Researcher: The target is ribosome-recycling factor from Wigglesworthia glossinidia.

Target sequence: MINEIYENSNSRMKKSIDFFKKNISKIRTNRVSPSLIENIYINCYGTSVPLSKLSNILSEKSNILKINVFDNNIIKKIEQAILSSDLGVNPQIQENYIRIEFPKLTEARRFELIKLINKEAEQNIISIRNIRRDANEKIKKLIKAKTIGKDEDKKFQEVIQNLTNSRIEDTKKILKLKEKEIKKI

Starting minibinder: GSSIADRIENMQMREALRELKRQYEELKKRSEDDDDDYEDILERYEELIEFMEEVLKKREEKQ

Modelled complex:
């Protein structure tokens, strides 16, 4: 059915954009937020618990996070979990909190990140266009089987192109916002 | 004054710029083969390349 092909294409394109958005959202800017470390898991109390449930995390300065630990008995375990993460930072234990100073991004690192997100955006656009091609191939089979006519084919090609253009515009908006964040001092 | 660290950073920036230009040319070729328009993404590549060239030029002039 033509509508089923459209809905499948829309779902696939949204999934592609969500994947792109997720991949670039992990990229650190000069301003750090508690969300960067909230989901680090600590093995404590016989289970695995996210950092957000064991502490109150605050931004002290643009590049400094302060972790107020609820239970000082596990502060060393929290430190080790942070060290084992791929953040590349050295937590500093104070009496009852941990201070993390993130190094500011160098210009070279910003160049590398901008290159990375543009490559991710390119891959997403390619995926969106491939989804459009797959949809058009399915319609072509229905035409060959005489299940639909030329009028339905022409209408579908316009509809799927409009969907494709809209999803590519979504990609461009996401990319522009992230590039702006990376360029910020 | 320039330091060894500054020179290493400039070299890394130059390599990143070179790679960005290659990505731009690849996308430009792909857009010629497709019926779809990549124009806005290509324009963003051009803006970024100009920005990076200007930043790197200014940094190298200080050496």
């Amino acid at each position: 059915m033509i509508n089923e092909i459209y809905e499948n294409s829309n779902s696939r394109m949204k999934k592609s954009i969500d994947f792109f958005k997720k991949n670039i959202s992990k990229i650190r800017t000069n301003r750090v937020s508690p969300s960067l470390i909230e989901n680090i898991y600590i093995n404590c109390y016989g289970t695995s618990v996210p950092l957000s449930k064991l502490s109150n995390i605050l931004s002290e300065k643009s590049n400094i996070l302060k972790i107020n630990v609820f239970d000082n008995n596990i502060i060393k375990k929290i430190e080790q979990a942070i060290l084992s993460s791929d953040l590349g930072v050295n937590p500093q234990i104070q009496e009852n909190y941990i201070r993390i100073e993130f190094p500011k991004l160098t210009e070279a690192r910003r160049f590398e990140l901008i290159k990375l997100i543009n490559k991710e955006a390119e891959q997403n656009i390619i995926s969106i266009r491939n989804i459009r091609r797959d949809a058009n191939e399915k319609i072509k089979k229905l035409i060959k089987a005489k299940t639909i006519g030329k009028d339905e084919d022409k209408k579908f090609q316009e509809v799927i192109q409009n969907l494709t253009n809209s999803r590519i515009e979504d990609t461009k908006k996401i990319l522009k916002l992230k590039e702006k964040e990376i360029k910020k001092i | 004054g320039s330091s060894i660290a500054d020179r290493i950073e400039n070299m890394q920036m130059r390599e990143a710029l070179r790679e960005l230009k290659r990505q731009y040319e690849e996308l430009k070729k792909r857009s010629e083969d497709d019926d779809d328009d990549y124009e806005d993404i290509l324009e963003r590549y051009e803006e970024l390349i100009e920005f990076m060239e200007e930043v790197l030029k200014k940094r190298e002039e200080k050496q």

Modeller: All structures and binding outcomes here are computed predictions, not measurements.

Researcher: Does the variant with E9Q and Y45F outperform the starting design?

Modeller: No, it is predicted to underperform. Binder Glu9, in helix 1, hydrogen-bonds to the backbone of target Glu107 and Ala108, while Tyr45 in helix 2 only grazes target Lys119 and Glu122. The variant cannot be placed reliably, and either mutation could be responsible.

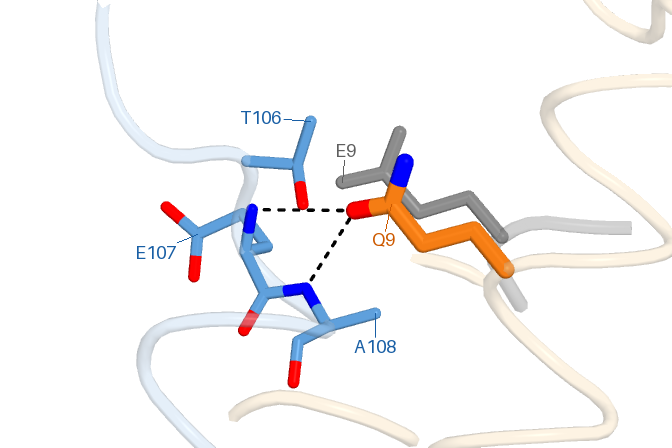
E9Q near target Thr106, Glu107 and Ala108, with the old side chain gray, the new one orange and the target blue. In every panel, a dashed line is a polar contact in that particular model; the text counts only contacts that most of the models share.

Researcher: Can you tell me whether R44K damages the interface?

Modeller: No, predicted binding holds about level. Arg44 in the binder's helix 2 forms a salt bridge with target Glu179, and lysine, also long and positive, preserves it. The starting design remains the running best.

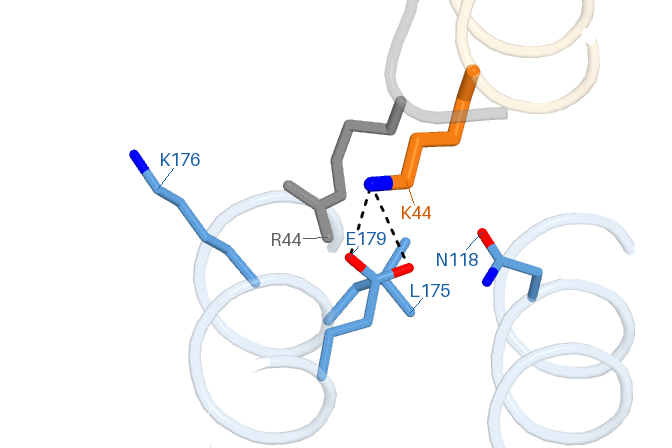
R44K with target Asn118, Leu175, Lys176 and Glu179.

Researcher: Does A16R with F51R improve binding, or is it a liability?

Modeller: It's a predicted liability. Binder Ala16 rests against target Phe111, and binder Phe51 against Lys183. The variant has no dependable placement. Arginine might crowd the first site or repel the lysine at the second.

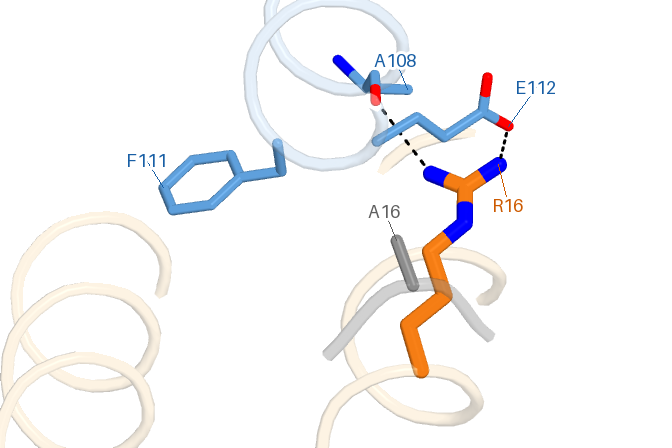
A16R beside target Ala108, Phe111 and Glu112.

Researcher: Do M13K and E19W reduce the binder's affinity?

Modeller: Yes, they reduce predicted affinity. In helix 1, Met13 lies across target Glu107, Ala108 and Phe111, and Glu19 meets target Lys115. The new binding geometry is uncertain. Adding charge beside the aromatic ring or removing an acid near the lysine could each hurt.

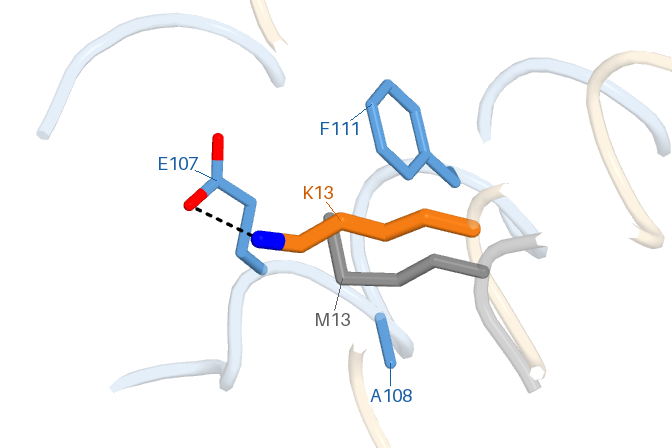
M13K beside target Glu107, Ala108 and Phe111.

Researcher: Does E9I alone outperform the running best?

Modeller: No, it is expected to underperform, and its position on the target is unresolved. Isoleucine's side chain cannot make the hydrogen bonds that binder Glu9 offers the target backbone at Glu107 and Ala108, which suggests that those bonds help anchor helix 1.

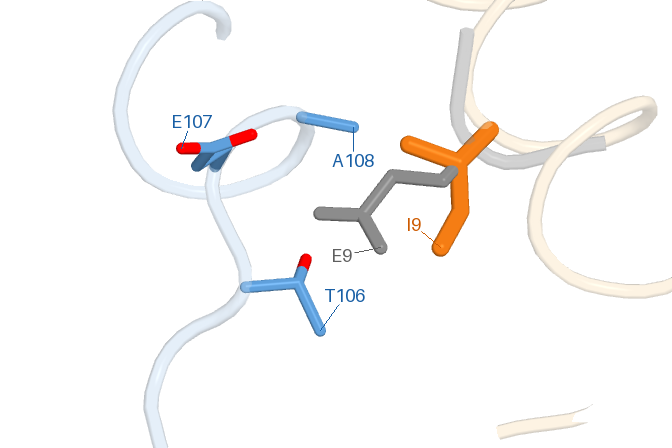
E9I near target Thr106, Glu107 and Ala108.

Researcher: Would M52K damage the interface?

Modeller: Yes, modelled binding suffers, with no trustworthy arrangement of the complex. Met52 in the binder's helix 2 nestles against target Phe111 and Ile114. That hydrophobic patch probably offers nothing to compensate for burying a charge.

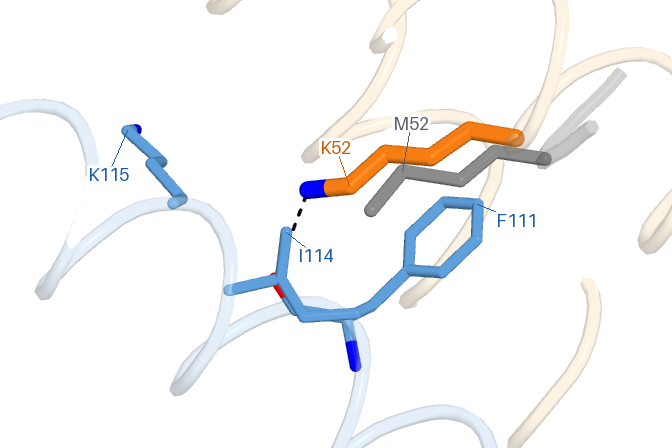
M52K with target Phe111, Ile114 and Lys115.

Researcher: Are E26K and V55I together an improvement or a liability?

Modeller: Neither; the prediction is about neutral. Binder position 26 makes no lasting target contact with either charge. At binder position 55, isoleucine leans on target Phe111 as valine does, so the extra carbon seems tolerated. Neither is carried forward.

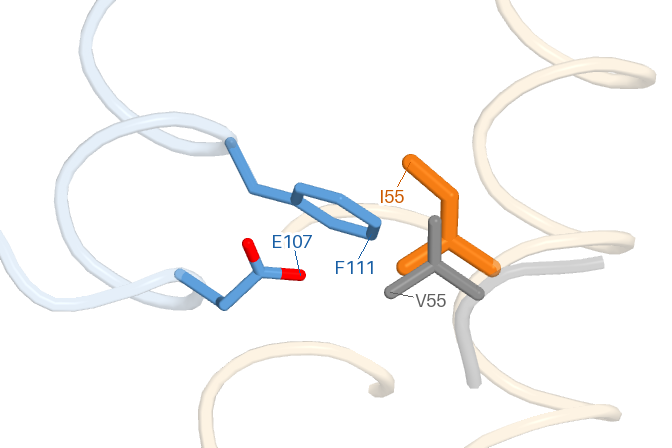
V55I beside target Glu107 and Phe111.

Researcher: Does R30K with L48F lower affinity?

Modeller: Yes, computed affinity falls. Binder Arg30 forms a salt bridge with target Glu122, and binder Leu48 sits against Ile114 and Asn118. The variant's contacts cannot be trusted. Lysine's shorter reach or phenylalanine's bulk could be the cause.

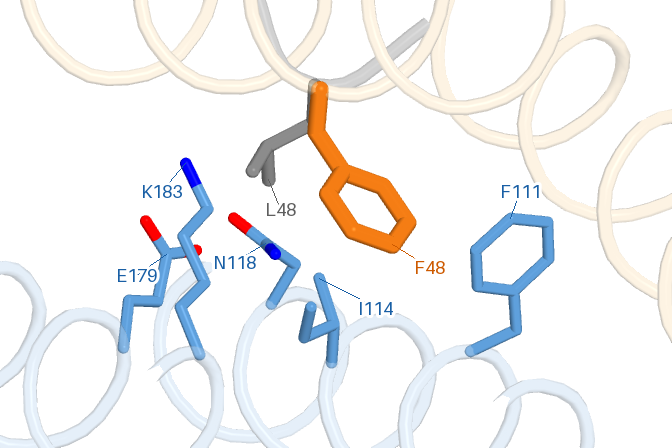
L48F, laid onto the earlier design's pose, with target Phe111, Ile114, Asn118, Glu179 and Lys183.

Researcher: Does the L48A variant outperform the running best?

Modeller: Yes, by a large predicted margin. Alanine only brushes target Ile114 and Asn118, where leucine makes full contact. However, binder Phe51 now reaches target Ile114, and binder Leu56 reaches Phe111. A smaller side chain may let helix 2 settle better onto the hydrophobic patch. This becomes the running best.

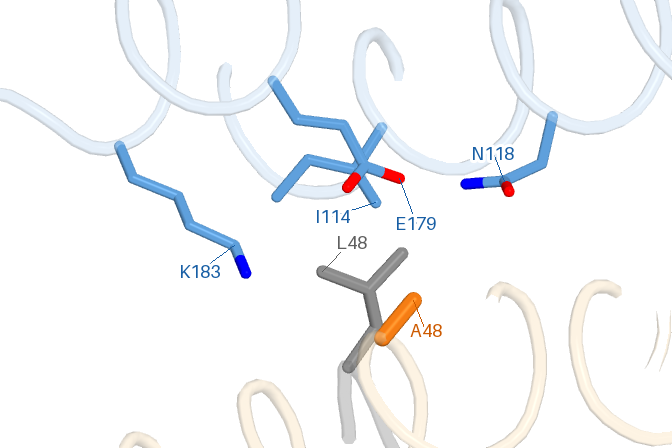
L48A with target Ile114, Asn118, Glu179 and Lys183.

Researcher: Do F51W and L56Y on top of that harm the interface?

Modeller: No, they are predicted to benefit binding. Binder Trp51 keeps phenylalanine's contacts with target Ile114 and Lys183 and adds Arg110 and Phe111. Binder Tyr56 has less contact with Phe111 than leucine does, and binder Asp40 loses its salt bridge to Lys172. The broader indole ring plausibly explains the gain, though neither mutation appears alone. Both join L48A in the running best.

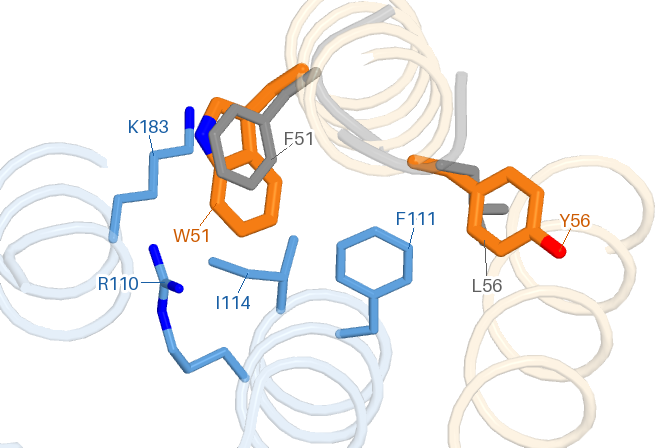
F51W and L56Y with target Arg110, Phe111, Ile114 and Lys183.

Researcher: Does M13R with R44I help or hinder?

Modeller: It's a large liability in the prediction. Binder Arg13 retains methionine's contacts and adds a salt bridge to target Glu107. Binder Arg44, in the running best, touches target Leu175 and lies near the like-charged Lys176. Isoleucine removes that pairing and contacts Asn118, Lys172 and Leu175, while binder Asp40 regains its bridge to Lys172. These seemingly favorable contacts don't explain the loss.

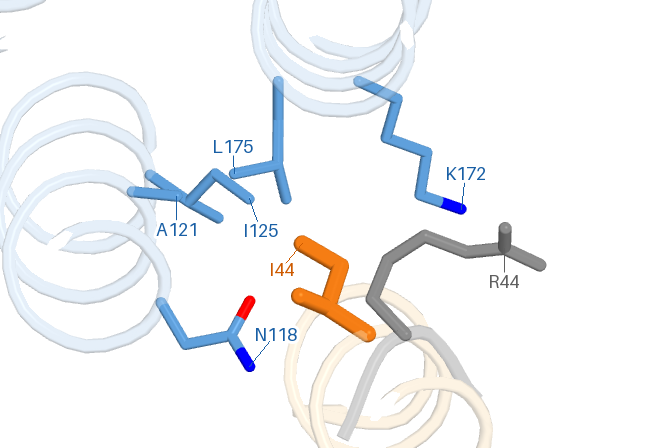
R44I among target Asn118, Ala121, Ile125, Lys172 and Leu175.

Researcher: Does M13R paired with E15K reduce affinity?

Modeller: Yes, predicted affinity drops sharply. Binder Arg13 again bridges to target Glu107, and position 15 has no stable target contact before or after. Binder Gln23 replaces Glu19 against target Lys115, and binder Trp51 loses Arg110, hinting at a shifted fit.

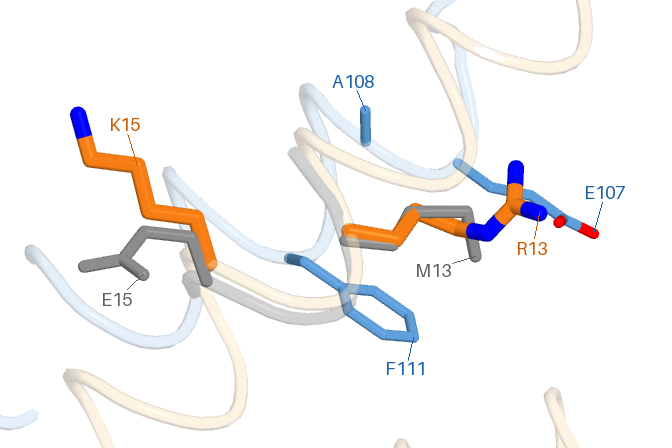
M13R and E15K with target Glu107, Ala108 and Phe111.

Researcher: Does M13R by itself outperform the running best?

Modeller: No, it is predicted to do far worse, and no reliable complex emerges. This mutation could therefore account for both preceding losses. Lysine here also appears in a weaker variant, so target Ala108 and Phe111 probably prefer methionine's uncharged chain, even with Glu107 nearby.

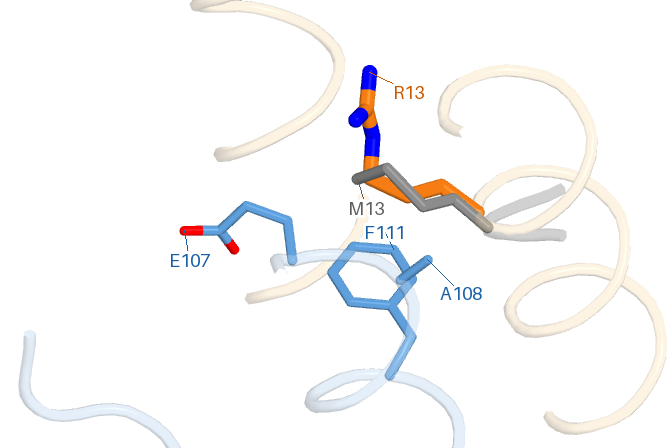
M13R beside target Glu107, Ala108 and Phe111.

Researcher: Would Q12L with A16V damage the interface?

Modeller: Yes, binding is expected to suffer. In helix 1, Leu12 presses against target Ala108, which glutamine only skims, and Val16 extends alanine's Phe111 contact to Glu112 and Lys115. Binder Asp36 loses its packing against target Arg129. Added bulk may disturb how the helix sits, and valine favors helices less than alanine, but the two mutations' effects can't be separated.

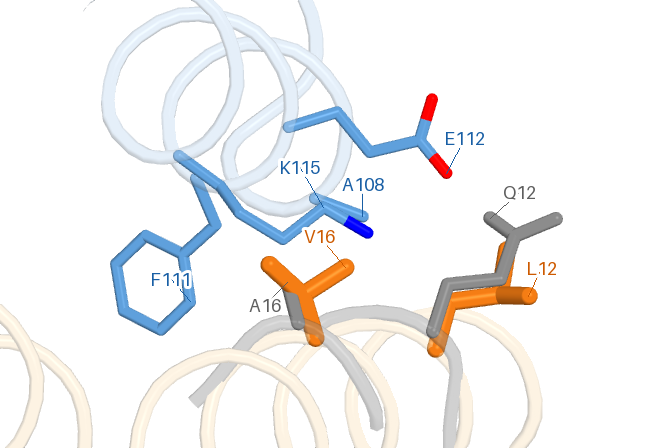
A16V and Q12L with target Ala108, Phe111, Glu112 and Lys115.

Researcher: Is D36L a gain or a liability?

Modeller: Neither; it's roughly neutral as modelled. Asp36, in the binder's loop, lies against target Arg129 and forms salt bridges with Arg132 and Arg133. Leucine keeps only a faint Arg129 contact, but neighboring Asp37 picks up Arg132, perhaps compensating. The running best keeps Asp36.

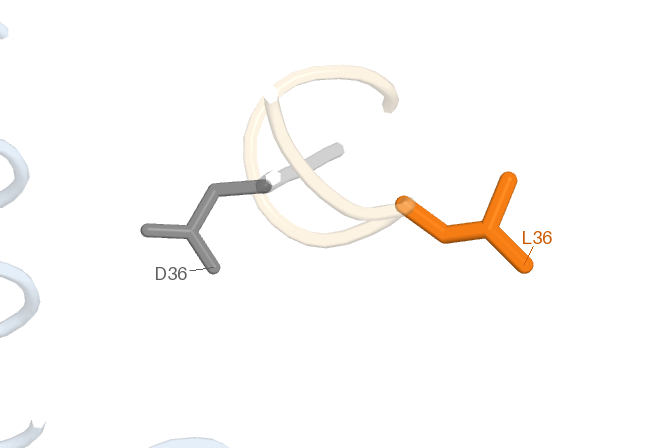
D36L, with the old binder laid onto the new pose and no target residue close enough to be drawn.

Researcher: Do E9L and L27M weaken affinity?

Modeller: Yes, they greatly weaken predicted affinity. Binder Met27 touches target Glu122 just as leucine does. Binder Leu9 still meets target Ala108 but loses the hydrogen bonds to the backbone there and at Glu107. Given the E9I result, that loss is the likelier cause.

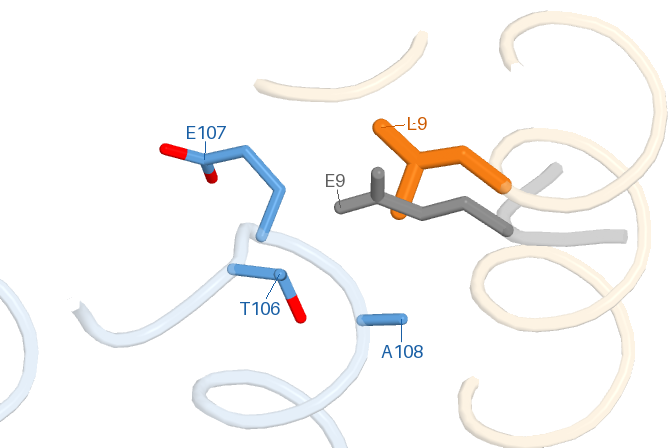
E9L near target Thr106, Glu107 and Ala108.

Researcher: Does the variant with R30K and M52W outperform the running best?

Modeller: No, it falls far behind in the prediction and cannot be positioned with confidence. In the running best, binder Arg30 contacts target Ile126, and binder Met52 fits against Phe111 and Ile114. Rigid tryptophan may be too large there, but R30K appears in an earlier weaker variant too, so the cause stays open.

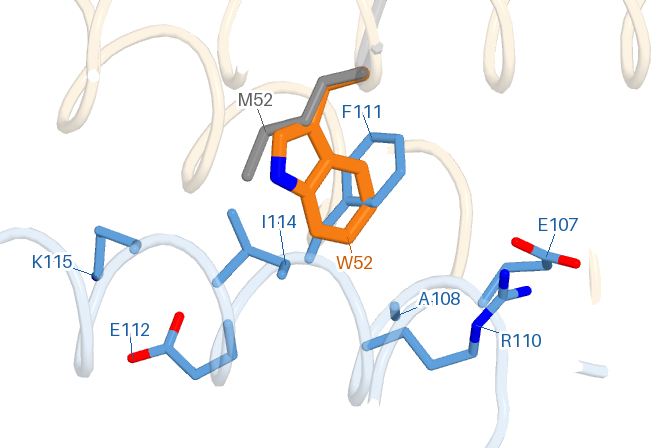
M52W, laid onto the earlier design's pose, with target Glu107, Ala108, Arg110, Phe111, Glu112, Ile114 and Lys115.

Researcher: Which design is best overall?

Modeller: The one carrying L48A, F51W and L56Y. It is predicted to bind far better than the start, with a confidently modelled interface.

Final sequence: GSSIADRIENMQMREALRELKRQYEELKKRSEDDDDDYEDILERYEEAIEWMEEVYKKREEKQ

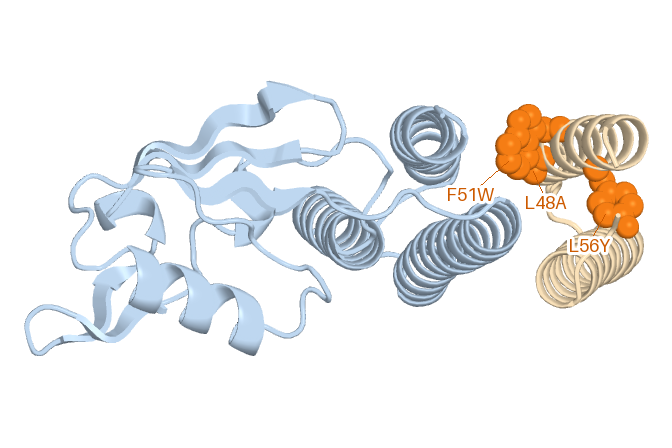
The final complex, with the target pale blue, the binder pale orange and side chains that differ from the start as orange spheres.

Researcher: What does this target want from a binder?

Modeller: The predictions favor a close hydrophobic fit around target Phe111 and Ile114. On the binder, that means methionine at 13 and 52, alanine at 16, valine or isoleucine at 55, and tryptophan at 51, whose support comes only alongside Tyr56. Small alanine at 48 gives the clearest gain, apparently by letting its neighbors reach the patch.

They also favor binder Glu9, hydrogen-bonded to the target backbone at Glu107 and Ala108. Even glutamine appears in a weaker variant. The acidic binder loop complements target Arg129, Arg132 and Arg133, though Asp36 itself is replaceable.

The predictions argue against positive charge at binder positions 13 and 52, a hydrophobic residue at 9 and, less certainly, extra bulk at 16, 48 or 52. More contacts or an added salt bridge need not mean better predicted binding.